# Fitting a nanobody to an arginine-rich cupin surface

How do you grip a surface where arginines, aspartates and tyrosines sit side by side? A charge that attracts one residue may repel its neighbor, and a nonpolar side chain may bury groups that need polar partners. That is the problem posed by this site on a cupin domain-containing protein from an unclassified Bradyrhizobium.

Target sequence: MQQAVRDSSRIYEVERRSYYAARPGFRIAEMQISPTQCVPWHHHNEVQDTFYVISGKIRVTTRDPDEEVCLSVGQTYAVRPGRPHRVTNAGDSSAVFLVLQGLGDYDFVGLS

Starting nanobody: EVQLVESGGGLVQAGGSLRLSCVASGIDIDEDEVAWYRQPPGNERDWVATIILEFTEPADSVKGRFTVSRDNAKNTLYLQMNSLEPEDTATYYCWDEDINIWGQGTLVTVSS

This is the structural model for those sequences.
Amino acid sequence: MQQAVRDSSRIYEVERRSYYAARPGFRIAEMQISPTQCVPWHHHNEVQDTFYVISGKIRVTTRDPDEEVCLSVGQTYAVRPGRPHRVTNAGDSSAVFLVLQGLGDYDFVGLS
Amino acid sequence: EVQLVESGGGLVQAGGSLRLSCVASGIDIDEDEVAWYRQPPGNERDWVATIILEFTEPADSVKGRFTVSRDNAKNTLYLQMNSLEPEDTATYYCWDEDINIWGQGTLVTVSS
Repeated sequence: MQQAVRDSSRIYEVERRSYYAARPGFRIAEMQISPTQCVPWHHHNEVQDTFYVISGKIRVTTRDPDEEVCLSVGQTYAVRPGRPHRVTNAGDSSAVFLVLQGLGDYDFVGLS
Repeated sequence: EVQLVESGGGLVQAGGSLRLSCVASGIDIDEDEVAWYRQPPGNERDWVATIILEFTEPADSVKGRFTVSRDNAKNTLYLQMNSLEPEDTATYYCWDEDINIWGQGTLVTVSS
């Protein structure tokens, strides 16, 4: 059985996505989400996600342990490999944030 | 069946140019992170260049000589190789990182 598609673009929609780096073991993406869009529950096997808010507000919700962190402009939060998390918009307008991903091979492992 | 098929390899003199193609079937790759890798005889696979959406990043060793592009209408990636050197001799592979599928490779031989 072929492995399921794990591309984030195939799993959820965002208003805009662009990149500043994409090489083995490291990616930097900029994402823009509307108040109703989200990055659904997932984890990564190898990479850490590090979020940095450019504008608006986001909410990062995790498991293992369960936490909820609201981030405003200039704030950061890091999610270690293997830790399930979800990113939602915490405001009334579009949120723009960076996701720094590494080091390690990227994947996106969705949760049921 | 999902496949990536490389073509365009061959024998070329140093200083010459080649354009490689990677045609995807069974799935659209237009938003996927796709990369070119190469395996010189007797060596490990080396990263050559990445494309995701309109962003491209070449490895330092080929920067300025190789250009990656895509034609989403044809579900095809290209690697334009200019100013070829004997050290560029390798089997070239395309890889869709999002679905973890490799092509079978196309051989490029650069003679002095």

The structures and binding effects described here are all computer predictions, not measurements. Numbering runs sequentially along each chain rather than following an antibody scheme. Substitutions are always in the binder, and each design is built from and compared with the baseline, the best design so far.

## Design 1: T50M+N100D

Does T50M+N100D loosen the binder's predicted hold?

Result: Yes, the modelled hold is reduced. In CDR2, T50 hydrogen-bonds to the backbone of target A22, whereas methionine can only rest against it. Binder E57 also loses its bond to that backbone. In CDR3, D100 gains contact with target R6. The lost hydrogen bonds are a plausible cost, though the substitutions are not tested separately.

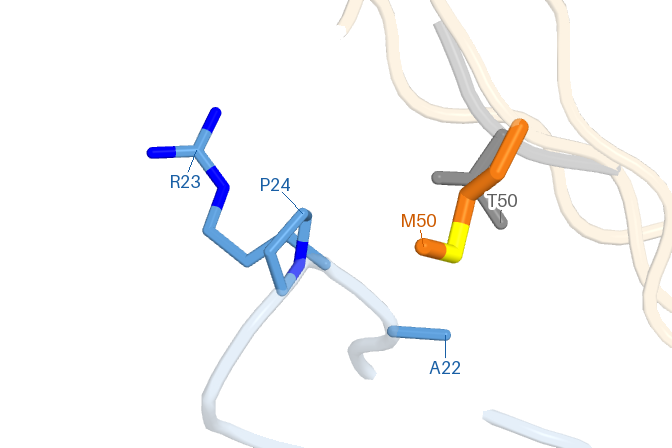
T50M beside target A22, R23 and P24, with the old side chain gray, the new one orange and target residues blue. Dashes in these pictures mark polar contacts in a single prediction; the description keeps to bonds found in a majority of the models.

## Design 2: F55Y+E57Y

Is F55Y+E57Y expected to increase affinity?

Result: No, a large decrease is expected, and no reliable binding arrangement emerges. In the baseline's CDR2, F55 lies along target Y19 through A22, while E57 bonds to the backbone of target A22 and forms a salt bridge with target R23. Tyrosines add a hydroxyl at the first position and remove the charge at the second. Either could be responsible.

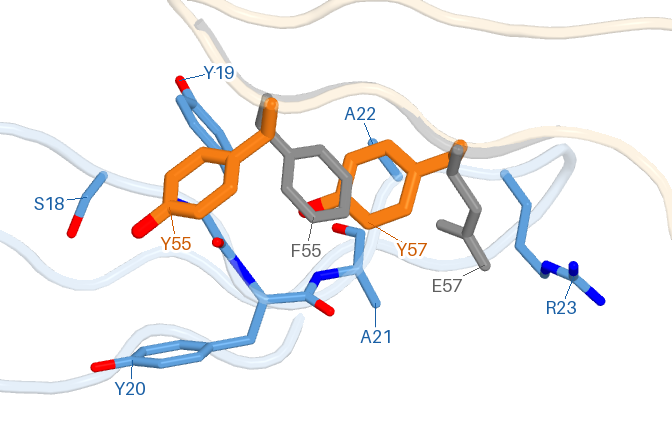
F55Y+E57Y laid onto the baseline's pose, with target S18 through R23.

## Design 3: D32N+E57G

Is D32N+E57G likely to gain or lose affinity?

Result: It is likely to lose a great deal, and its placement is uncertain. Both substitutions remove a salt-bridging acid: D32 in CDR1 pairs with target R10, and E57 with target R23. Glycine also leaves no side chain to reach the target backbone.

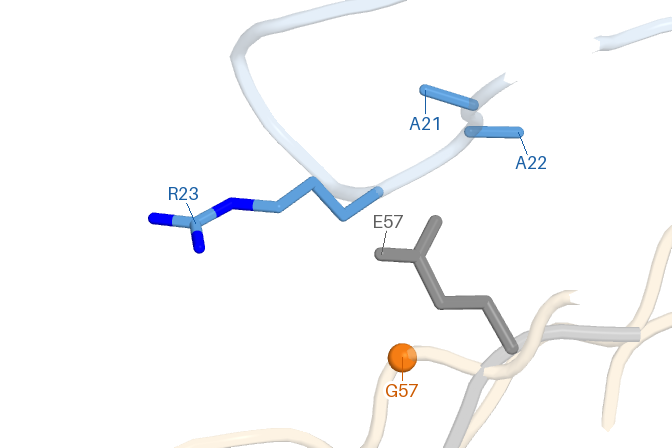
E57G near target A21, A22 and R23.

## Design 4: F55L+E57Y

Does F55L+E57Y weaken the modelled grip?

Result: Yes, the predicted grip is far weaker, again without a dependable pose. Leucine keeps position 55 nonpolar but gives up the flat ring. Designs 2 through 4 all replace E57, which suggests that this glutamate matters, although it never changes alone.

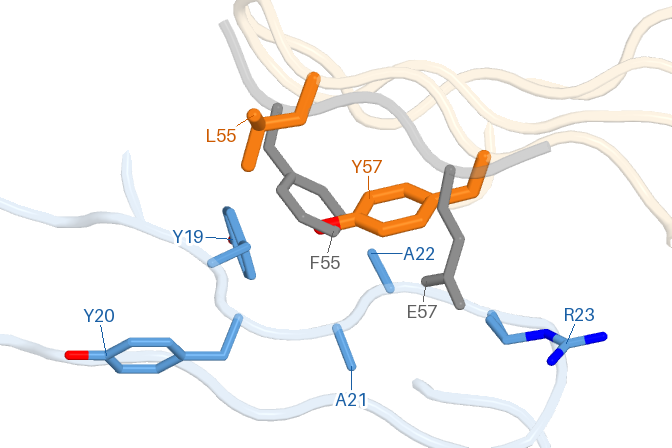
F55L+E57Y alongside target Y19 through R23.

## Design 5: E33Y+E97Y

Should we expect higher affinity from E33Y+E97Y?

Result: Yes, an increase is expected. In CDR1, position 33 trades a salt bridge with target R27 for packing against target A22 and R27. In CDR3, E97 only grazes target Y106. Y97 instead nestles against target R6, R27 and Y106, bonding to R6 through its own backbone and also to the backbone of Y106.

Aromatic rings lie well against arginines, which may explain why the pair outdoes two acids. Both substitutions enter the baseline.

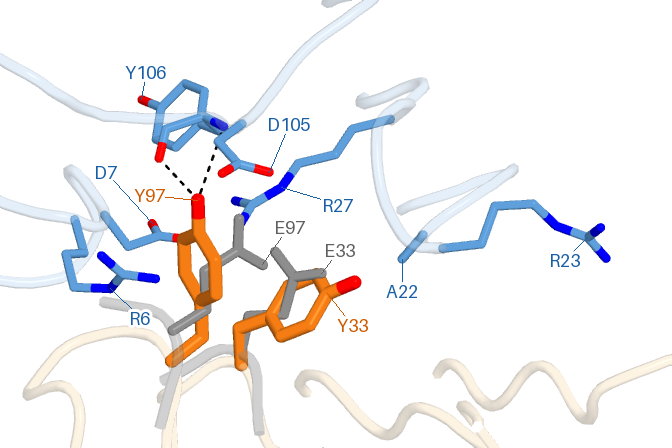
E33Y+E97Y among target R6, D7, A22, R23, R27, D105 and Y106.

## Design 6: D28H

Would D28H be likely to gain or lose affinity?

Result: Probably neither; predicted affinity holds. This CDR1 position hydrogen-bonds to target R10 through its backbone, which histidine does just as aspartate did. The baseline keeps D28.

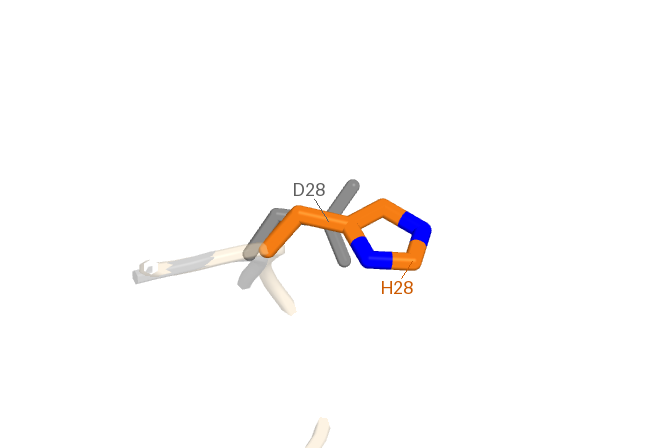
D28H, with no target residue close enough to be drawn.

## Design 7: D98N

Does D98N reduce the predicted hold on the target?

Result: No, the modelled hold becomes firmer. D98 in CDR3 presses against target D7, putting two negative charges together. Asparagine keeps the contact with a similar shape and no charge, presumably relieving the repulsion.

The gain comes despite losing this position's hydrogen bond to target S9, the contacts of binder I27 and D28 with target R10, and Y97's packing on target Y106. N98 joins the baseline.

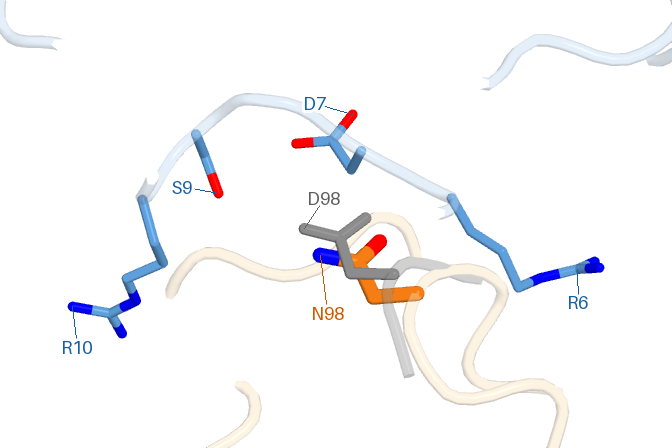
D98N beside target R6, D7, S9 and R10.

## Design 8: V34M+L53M

Is an affinity increase expected from V34M+L53M?

Result: Yes, affinity is predicted to rise. Position 34 in CDR1 makes no lasting target contact with either side chain, and M53 in CDR2 leans on target Y19 as leucine did. Elsewhere, binder N98 gains a hydrogen bond to target D7, while binder D32 comes close to that same acid.

A subtle repositioning may help, but the contacts do not show which methionine matters. Both are carried forward.

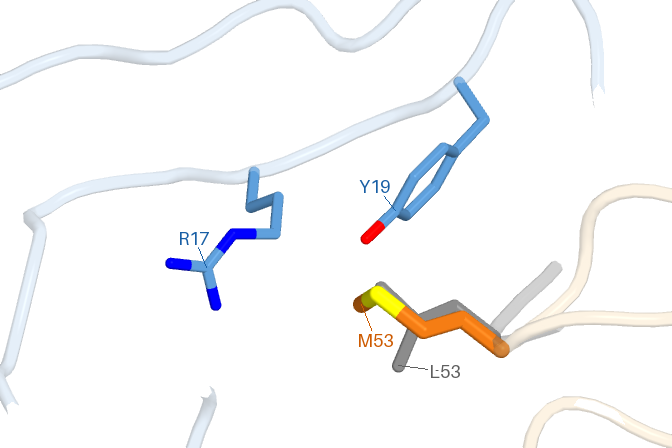
L53M next to target R17 and Y19.

## Design 9: Y33W+N100T

Is the likely effect of Y33W+N100T a gain or a loss of affinity?

Result: A loss is likely. Tryptophan extends position 33's reach from target R27 to R6, D7 and Y106, while T100 gives up asparagine's contact with target R6. Binder D28 and D32 reconnect with target R10, but Y97 loses both hydrogen bonds and M53 leaves target Y19. The larger ring may displace its neighbors, though threonine could also be responsible.

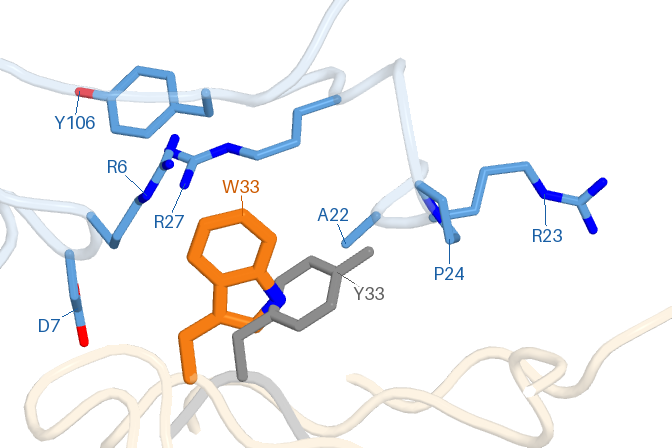
Y33W among target R6, D7, A22, R23, P24, R27 and Y106.

## Design 10: N98D

Does N98D loosen the computed hold?

Result: Yes, the predicted hold is greatly reduced. Aspartate still touches target D7, but a hydrogen bond gives way to a meeting of like charges. This reversal of design 7 supports the inference that an acid is unwelcome here.

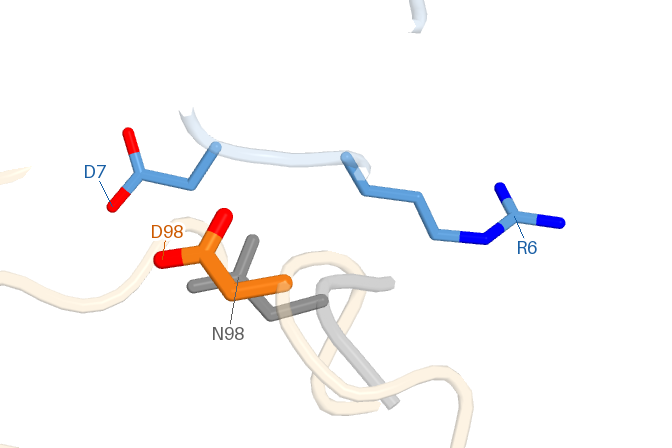
N98D beside target R6 and D7.

## Design 11: N100I

Is N100I expected to raise affinity?

Result: No, a steep drop is expected. N100 rests against target R6, whereas isoleucine makes no sustained contact, and binder Y97 loses its backbone bond to that arginine. New bonds from CDR1 to target R10 and D7 do not compensate. Asparagine may help seat CDR3 against the arginine in a way that a branched, nonpolar side chain cannot.

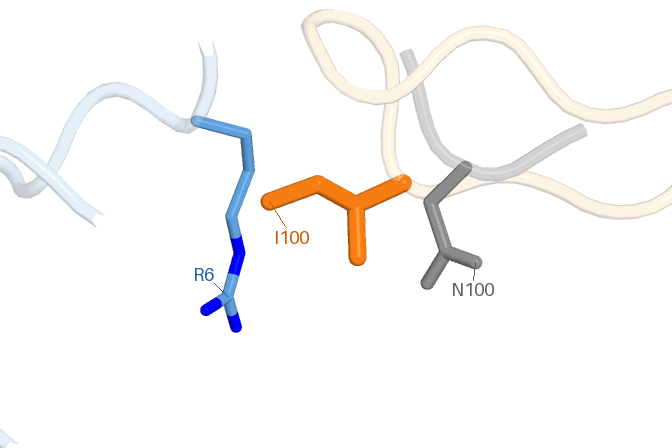
N100I near target R6.

## Design 12: Y97S+N100F

Is Y97S+N100F more likely to gain affinity or lose it?

Result: It is likely to lose heavily. Both new residues touch target R6, but position 97 loses its hydrogen bonds to target R6 and Y106. Binder N98 loses its bond to target D7, and M53 its contact with target Y19, even as CDR1 regains target R10. Serine is probably too short to replace tyrosine, although phenylalanine's share is unknown.

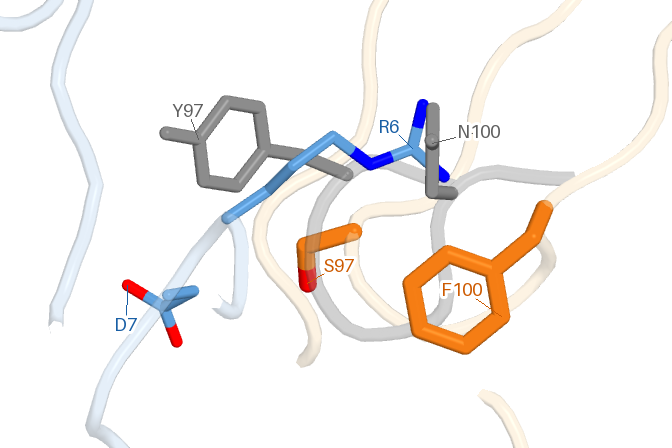
Y97S+N100F near target R6 and D7, with the old binder laid onto the new pose.

## Design 13: Y97Q

Does Y97Q weaken the binder's predicted grip?

Result: Yes, the modelled grip is much weaker. Glutamine still touches target R6 and finds a hydrogen bond to target R27, but both of tyrosine's hydrogen bonds disappear. CDR1 again reconnects with target R10 to no avail. This lone substitution suggests that tyrosine's ring and reach matter more than simply having a polar group.

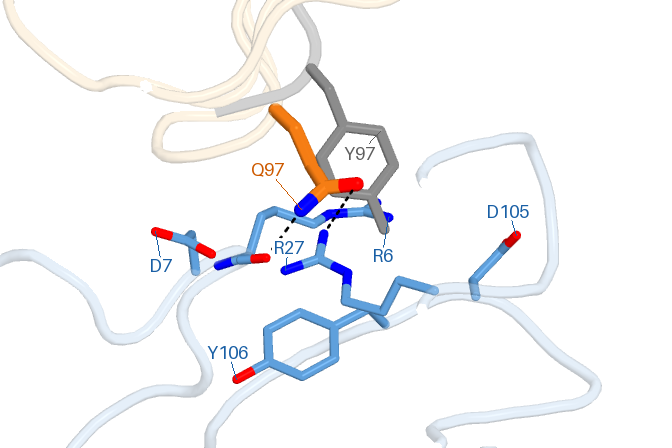
Y97Q among target R6, D7, R27, D105 and Y106.

## Design 14: F55Y+Y97R

Is F55Y+Y97R expected to improve affinity?

Result: No, a large decrease is expected, with no trustworthy pose. R97 would bring a positive charge near target R6 and R27, while Y55 adds a hydroxyl where phenylalanine fits along the target strand. The two effects cannot be separated.

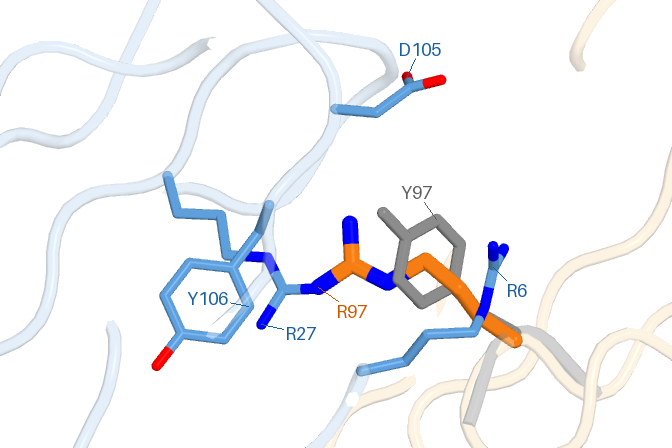
Y97R laid onto the baseline's pose, with target R6, R27, D105 and Y106.

## Design 15: F55M

Is F55M likely to gain or lose affinity?

Result: It is likely to lose affinity. Methionine touches the same stretch, target Y19 through A22, and binder Y33 adds contact with target A22. The contacts alone do not explain the decline; perhaps a rigid, flat ring fits this strand better than a flexible chain.

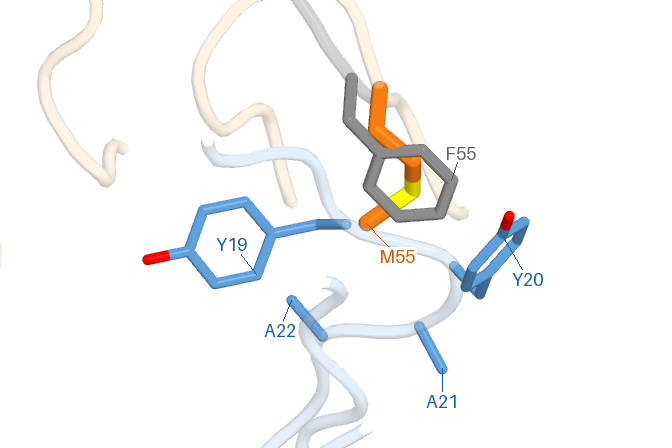
F55M against target Y19, Y20, A21 and A22.

## Design 16: Y33L+Y97W

Does Y33L+Y97W reduce the modelled hold?

Result: Yes, the predicted hold falls sharply, and the binder has no convincing placement. Leucine removes the ring beside target R27. Tryptophan keeps position 97 aromatic but is bulkier and lacks the hydroxyl that probably reaches the backbone of target Y106. Either change could disrupt the fit.

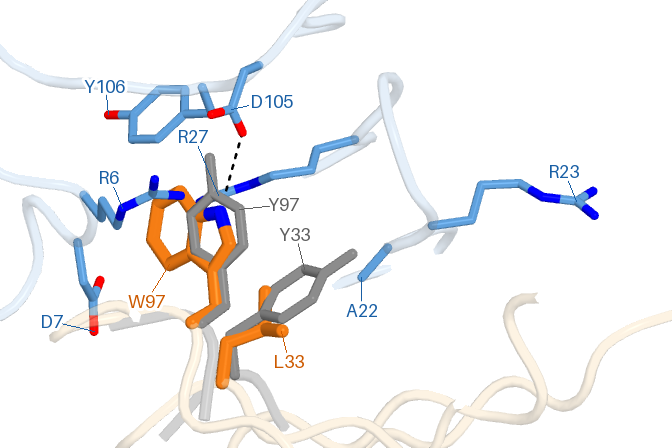
Y33L+Y97W with target R6, D7, A22, R23, R27, D105 and Y106.

## What this target wants

The best design overall is design 8, carrying E33Y+V34M+L53M+E97Y+D98N. It is predicted to bind far better than the starting nanobody, with a confidently modelled interface.

Final nanobody: EVQLVESGGGLVQAGGSLRLSCVASGIDIDEDYMAWYRQPPGNERDWVATIIMEFTEPADSVKGRFTVSRDNAKNTLYLQMNSLEPEDTATYYCWDYNINIWGQGTLVTVSS

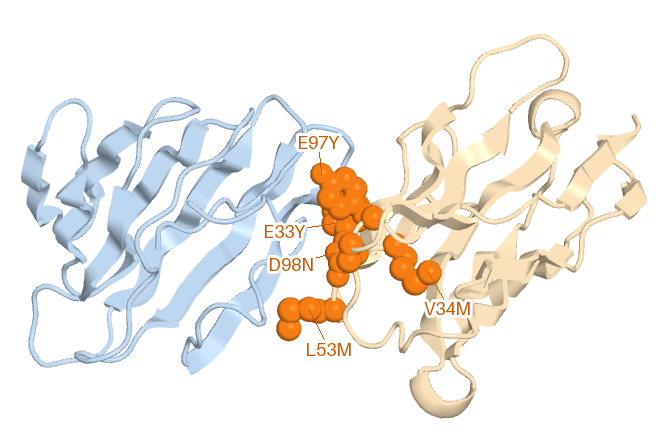
The final complex, with the target pale blue, the binder pale orange and side chains that differ from the start as orange spheres.

Along the target's Y19 to P24 stretch, the predictions favor nonpolar packing supported by polar bonds. Binder F55 covers the strand, I52 and M53 meet target Y19, and framework W47 rests on target R23 and P24. Binder T50 and E57 bond to the backbone of target A22, with E57 also pairing with target R23, though neither is tested alone.

Around target R6, R27 and Y106, the predictions favor tyrosines at binder positions 33 and 97, with the clearest evidence for 97. They also favor small, neutral amides in CDR3: N98 facing target D7 and N100 against target R6.

The changes they most clearly discourage are an acid at 98, isoleucine at 100, and giving up the ring at 55 or 97. Contacts with target R10 appear dispensable, since several designs regain them and still have lower predicted affinity.